Mutating a minibinder against a Bacteroidota anti-sigma factor antagonist

The target is an anti-sigma factor antagonist from Bacteroidota, possibly a single domain of the full protein.

Target sequence: MDFSFKAHNAHTGTFHLKGNLIGETDGINITESFMEQLEQGIRNVILDLSELQHINSSGLGVFITLLTKARKVGGEVMLAGPSDYIQNLLMITKLNTIFHIHGSEAEALSSLST

Starting minibinder, 83 residues: SDSDEEIKEALEDFLDGNAGEEALEAFAAVLDIIIEAAKNGGMSPKEIARQVMKKLDEMNPDPETKKQLIKIVRALLKALEEQ

Computed backbone of the complex, before any changes:
Amino acid sequence: MDFSFKAHNAHTGTFHLKGNLIGETDGINITESFMEQLEQGIRNVILDLSELQHINSSGLGVFITLLTKARKVGGEVMLAGPSDYIQNLLMITKLNTIFHIHGSEAEALSSLST
Amino acid sequence: SDSDEEIKEALEDFLDGNAGEEALEAFAAVLDIIIEAAKNGGMSPKEIARQVMKKLDEMNPDPETKKQLIKIVRALLKALEEQ
Repeated sequence: MDFSFKAHNAHTGTFHLKGNLIGETDGINITESFMEQLEQGIRNVILDLSELQHINSSGLGVFITLLTKARKVGGEVMLAGPSDYIQNLLMITKLNTIFHIHGSEAEALSSLST
Repeated sequence: SDSDEEIKEALEDFLDGNAGEEALEAFAAVLDIIIEAAKNGGMSPKEIARQVMKKLDEMNPDPETKKQLIKIVRALLKALEEQ
């Protein structure tokens, strides 16, 4: 699993996830990078899922870990661009009730405007 | 809906109180059972509950984590029966 990060401003950034998030070790590096961004002042984090091909229960656990970490400092995690497969997993597990889900990164960014 | 709000509340309570690795591992194991049941179909709420209880007994998370995960599962199964 690969990822990259882009800051949009001092408080908002996007992690772009690529490949598969199916093992606990797949989430270690992104979790460390995520914590580093929170320490630098990022509070609104978009997880762009548009290039994520496979996820399982362990991968959903990584999203929950990131949400927990963000909330401890008053931040937020949004999900953007999930495939039909990932959207169905979020609905089956009812994780859609605790995550803000948008069709694209652009829509997630727009939701932060007044 | 009332069932979605009950599930959200149970999930929020779990997240606020159980941020440790053990709790998240147990939660992932429970999610795996729910996802697998949905994929295969034909598994009753009672059978899902039995598999969750068996898994939680095997993992033996702390009692508060187990209690909160059972609360989440009950809310999920109640919502499924109402559909």

The site is largely helical. The target offers a nonpolar surface that includes Leu60, Ile64, Leu89, Ile92, Leu95 and Ile98, along with polar Ser57, Thr93 and Thr97 and the positive charges of Arg71 and loop residue Lys94. The binder meets it with helices 1, 2 and 4.

All structures and binding outcomes here are computed, and none has been measured. Each trial mutates the template, meaning the best design so far.

Trial 1. With Leu24Gln, the template is predicted to be roughly matched as a binder. On helix 2, Leu24 rests against target Ile64 and Thr65, whereas glutamine lies on Gly61 and hydrogen-bonds to Thr65. The polar contact may offset the lost packing. The template stays.

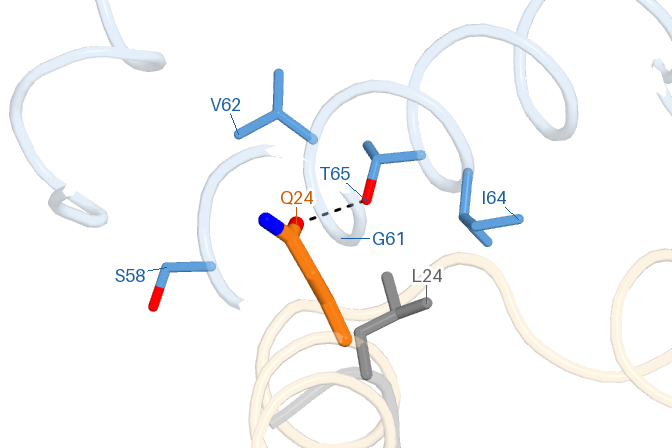
Leu24Gln near target Gly61, Ile64 and Thr65, with the old side chain gray, the new one orange and target residues blue. The close-ups each come from a single predicted structure, whose polar contacts are dashed; the text counts only contacts that most of the models share.

Trial 2. For Glu12Val with Phe27Met, the computed verdict is impaired binding. Position 12 on helix 1 loses its salt bridge to target Arg71 and only grazes Ile98. On helix 2, methionine merely brushes target Ile64, where the ring covered Ile64 and Leu95. Either loss could matter, and neither mutation is kept.

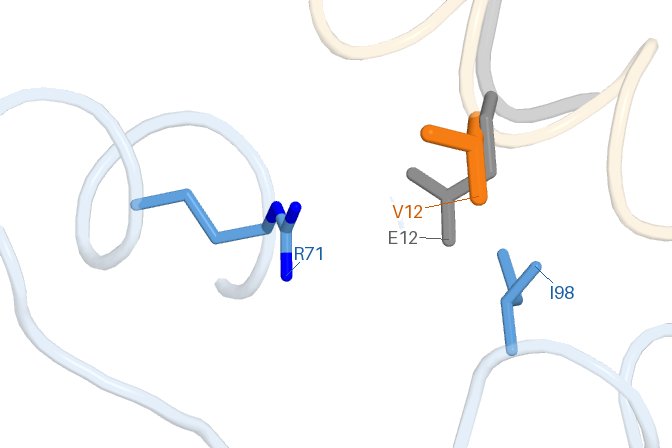
Glu12Val beside target Arg71 and Ile98.

Trial 3. According to the prediction, Lys8Tyr and Leu31Asn make the binder far worse at holding the target. Position 8 on helix 1 moves from target Thr97 to Ile98, position 31 on helix 2 gives up target Leu60 and Thr93, and the binder shifts. An amide probably suits that largely nonpolar spot poorly. Both are dropped.

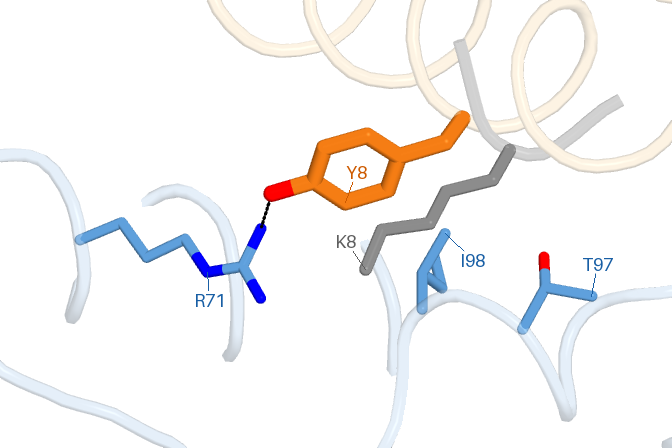
Lys8Tyr with target Arg71, Thr97 and Ile98.

Trial 4. Predicted affinity for Asp62Ser: about level with the template. Neither side chain at this binder loop position makes lasting contact with the target, which likely explains the indifference. Asp62 stays.

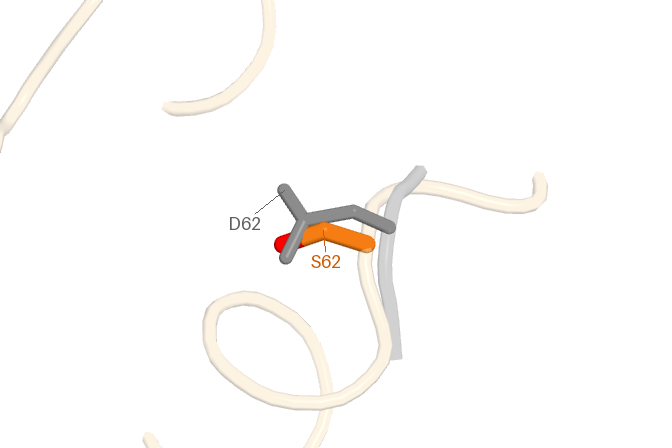
Asp62Ser, with no target residue close enough to draw.

Trial 5. Following Glu12Val alone, the target is expected to be bound less well. Valine keeps neither the salt bridge to target Arg71 nor the contact with Ile98, and binder Leu15 leaves target Ile64. This suggests that the glutamate's charge and reach are useful, and it is retained.

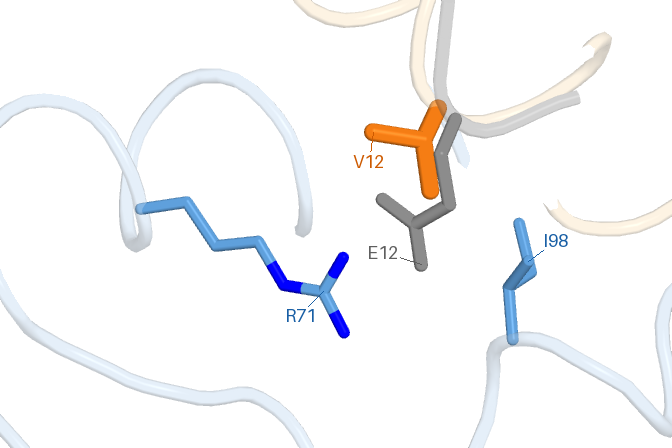
Glu12Val next to target Arg71 and Ile98.

Trial 6. With Ala28Val, the template is predicted to be outperformed. On helix 2, a backbone hydrogen bond to target Ser57 gives way to packing against the same residue. The small branched side chain plausibly fills space that alanine leaves open. This design becomes the template.

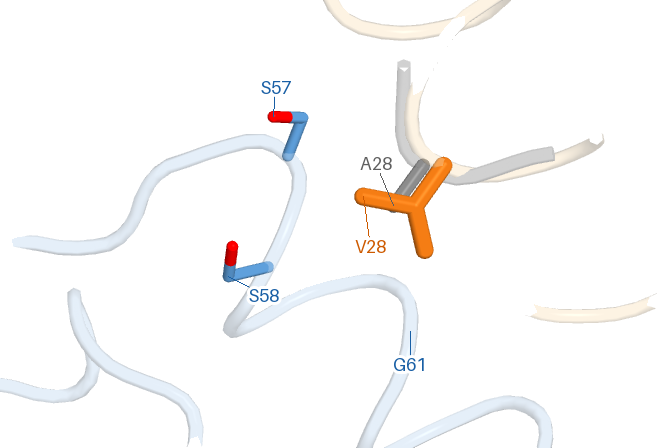
Ala28Val near target Ser57, Ser58 and Gly61.

Trial 7. If Leu31Ala and Ala38Leu are introduced, the modelled verdict is severely impaired binding. Ala31 no longer reaches target Thr93, and binder Asp32 parts from target Ser57. Further along helix 2, Leu38 meets target Ile92 as alanine did. A gap at position 31 is a plausible cause, though not isolated. The pair is discarded.

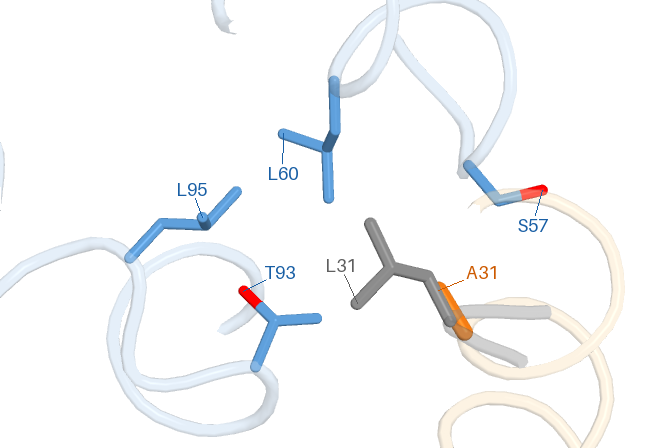
Leu31Ala among target Ser57, Leu60, Thr93 and Leu95.

Trial 8. In the prediction, Ile7Glu and Lys8Asn leave the binder with a much weaker hold. On helix 1, Glu7 stays against target Lys94 and adds a salt bridge to it. Asn8 loses lysine's hydrogen bond to the target Thr97 backbone and most of its packing. The new charge pair apparently cannot compensate, and the template stands.

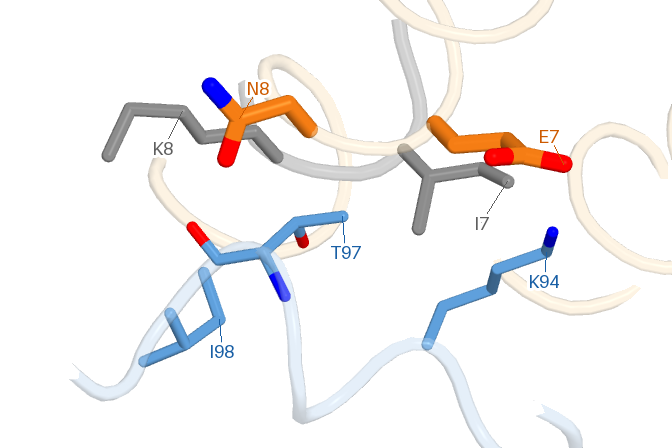
Ile7Glu and Lys8Asn with target Lys94, Thr97 and Ile98.

Trial 9. Computed affinity for Leu15Tyr: a steep decline from the template. This helix 1 position keeps target Ile64 and adds Ile98, but binder Lys8 loses its hydrogen bond and binder Glu12 comes off target Ile98. The bulky ring may displace its neighbours. Leucine stays.

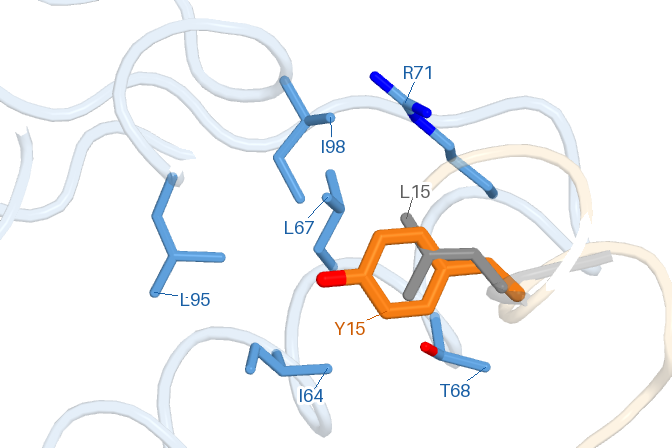
Leu15Tyr near target Ile64, Leu67, Arg71 and Ile98.

Trial 10. Following Asp4Ser and Val28Leu, the target is predicted to be bound more weakly. Ser4, on helix 1, forfeits the salt bridge to target Lys94. Leu28 extends to target Gly61, while binder Asp32 and Ile35 lose target Ser57, perhaps through crowding. Neither is adopted.

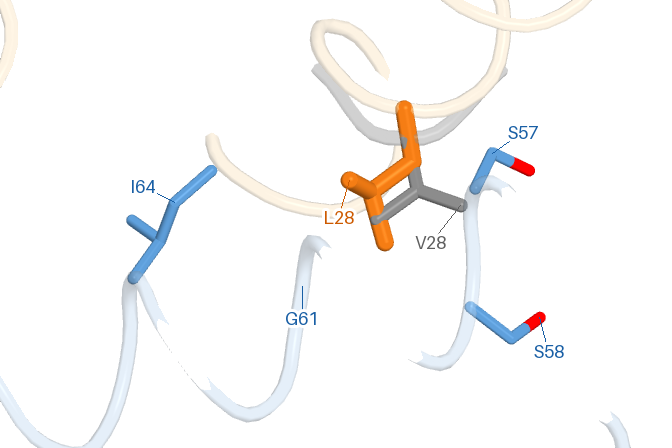
Val28Leu beside target Ser57, Ser58, Gly61 and Ile64.

Trial 11. If Asp4Tyr and Val28Thr go ahead, the template is expected to remain the better binder. Tyr4 retains target Thr97 but cannot form the Lys94 salt bridge. Thr28 sits on target Ser57 as valine does, though it is more polar. Either difference could contribute, and both mutations are dropped.

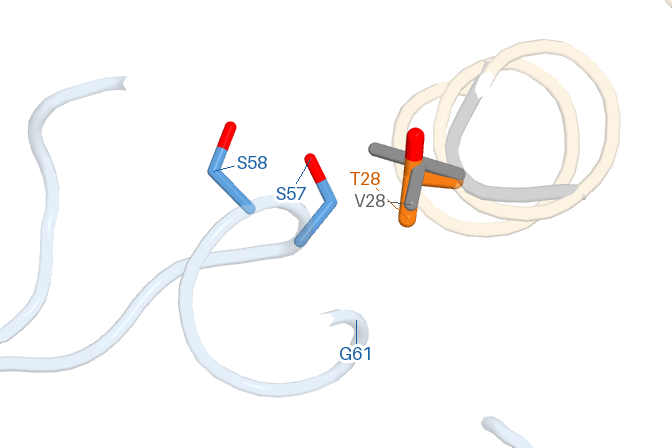
Val28Thr with target Ser57, Ser58 and Gly61.

Trial 12. For Asp4Lys with Ile7Gln, the predicted verdict is impaired binding. Packing against target Thr97 and Lys94 survives, but the salt bridge disappears. A positive charge near Lys94 may be unwelcome, and glutamine offers less nonpolar surface than isoleucine. The template is unchanged.

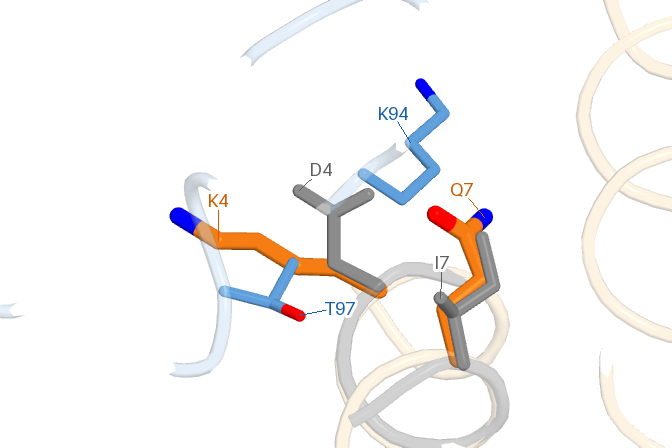
Asp4Lys and Ile7Gln near target Lys94 and Thr97.

Trial 13. According to the model, Asn18Asp and Leu76Val make the binder's hold no appreciably better or worse. Binder loop position 18, previously without a lasting contact, gains a salt bridge to target Lys72. On helix 4, Val76 preserves the contact with target Lys94. The contacts do not explain why the extra bridge brings no gain. Neither is kept.

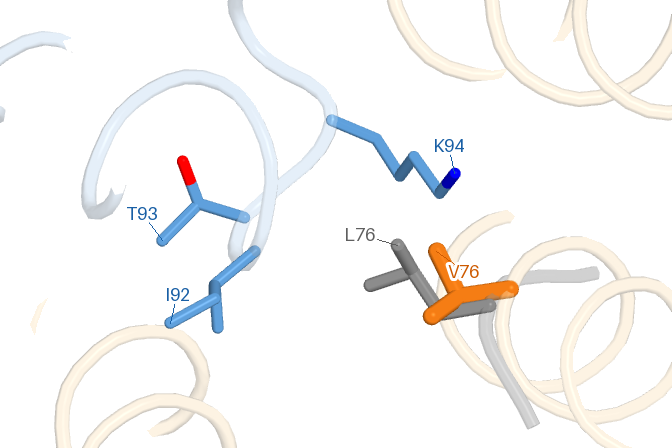
Leu76Val beside target Ile92, Thr93 and Lys94.

Trial 14. Modelled affinity for Leu15Trp with Leu31Met: far below the template. The two positions still meet target Ile64 and Thr93, respectively, but binder Lys8 and Glu12 suffer the same losses as with Leu15Tyr. That again suggests an oversized ring, although methionine may share responsibility. Both leucines remain.

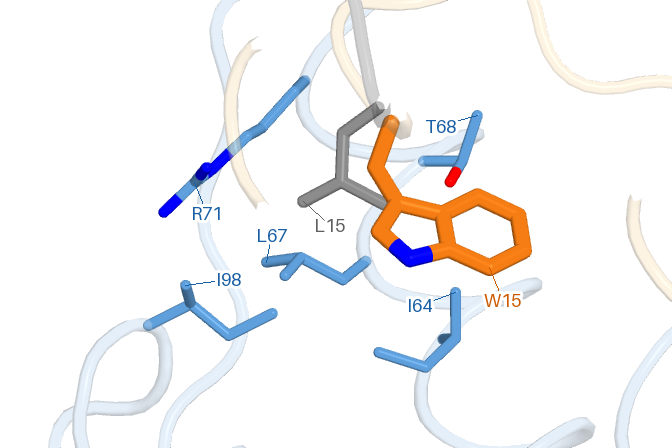
Leu15Trp near target Ile64, Leu67, Arg71 and Ile98.

Trial 15. Following Ile7Val and Leu76Ile, the target is predicted to be bound better than by the template. Both positions stay against target Lys94, and binder Leu80 on helix 4 joins them, although binder Lys8 loses its hydrogen bond. The pair may fit more snugly around the hydrocarbon stem of Lys94. Together they enter the template.

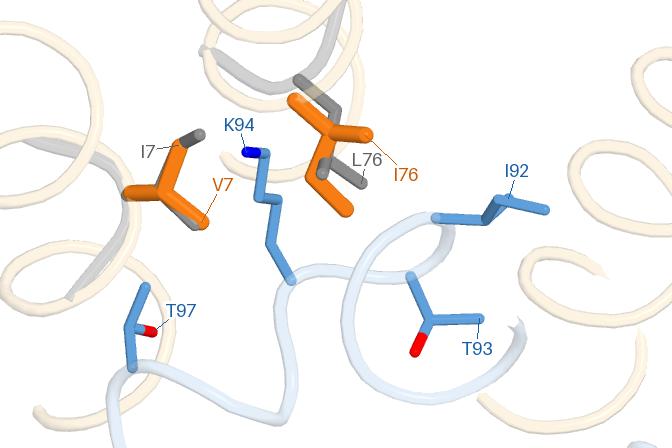
Ile7Val and Leu76Ile with target Ile92, Thr93, Lys94 and Thr97.

Trial 16. With Ile35Thr and Leu80Gln, the template is about matched in computed binding. On helix 2, position 35 keeps target Leu89 but releases Ser57 and Thr93. Gln80 trades packing on target Ile92 and Lys94 for a hydrogen bond to the Ile92 backbone, which may balance the losses. Neither is carried forward.

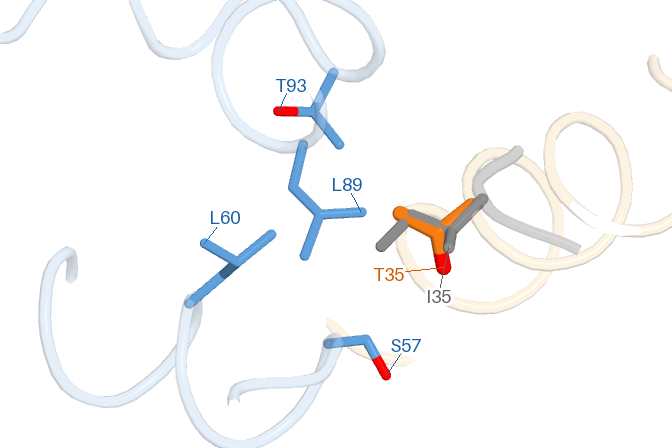
Ile35Thr among target Ser57, Leu60, Leu89 and Thr93.

Trial 17. If Asp4Asn and Leu11Arg are introduced, the predicted verdict is a large loss of binding. Asn4 lacks the salt bridge to target Lys94. On helix 1, Arg11 keeps target Ile98, adds Lys94 and Leu95, and hydrogen-bonds to the Thr93 and Lys94 backbone. The lost bridge and a charge on nonpolar surface probably outweigh these gains. Both are rejected.

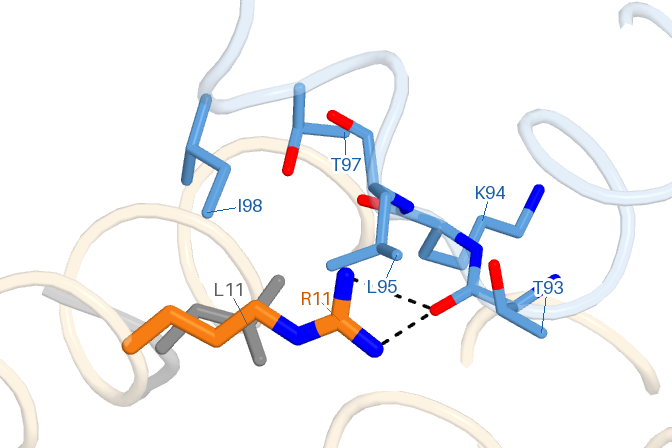
Leu11Arg near target Thr93, Lys94, Leu95 and Ile98.

Trial 18. According to the prediction, Val7Glu and Leu80Gln weaken the binder's hold. Glu7 lies against target Lys94 as valine does, forming no salt bridge, while position 80 loses target Ile92 and Lys94. Reduced nonpolar cover around Lys94 is a likely reason. The template is retained.

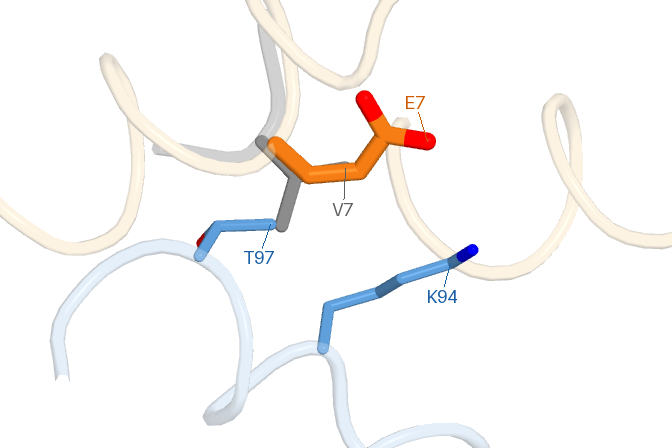
Val7Glu beside target Lys94 and Thr97.

The best design overall comes from trial 15 and carries Ile7Val, Ala28Val and Leu76Ile. It is predicted to bind better than the starting design, and its interface is modelled with confidence.

Final sequence: SDSDEEVKEALEDFLDGNAGEEALEAFVAVLDIIIEAAKNGGMSPKEIARQVMKKLDEMNPDPETKKQLIKIVRAILKALEEQ

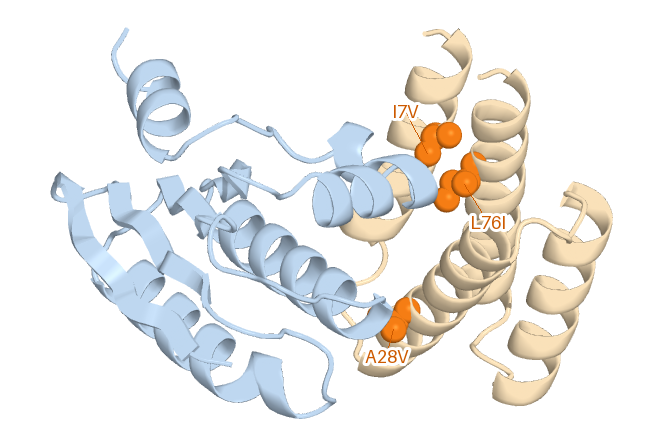
The final complex, with the target pale blue, the binder pale orange, and the Ile7Val, Ala28Val and Leu76Ile side chains as orange spheres.

The predictions favor a binder with a closely fitted nonpolar face and two acids on helix 1, Glu12 for target Arg71 and Asp4 for target Lys94. They favor binder Val7 and Ile76 against the stem of Lys94, Val28 against target Ser57, and leucines at binder positions 11, 15 and 31 near target Ile98, Ile64 and Thr93. Single mutations support the choices at 12, 15 and 28, while the others are inferred from pairs. Binder positions 24 and 62 tolerate the polar replacements tried. The changes to avoid appear to be removing either acid, placing an aromatic ring at 15 or a charge at 7 or 11, and making position 31 small or polar.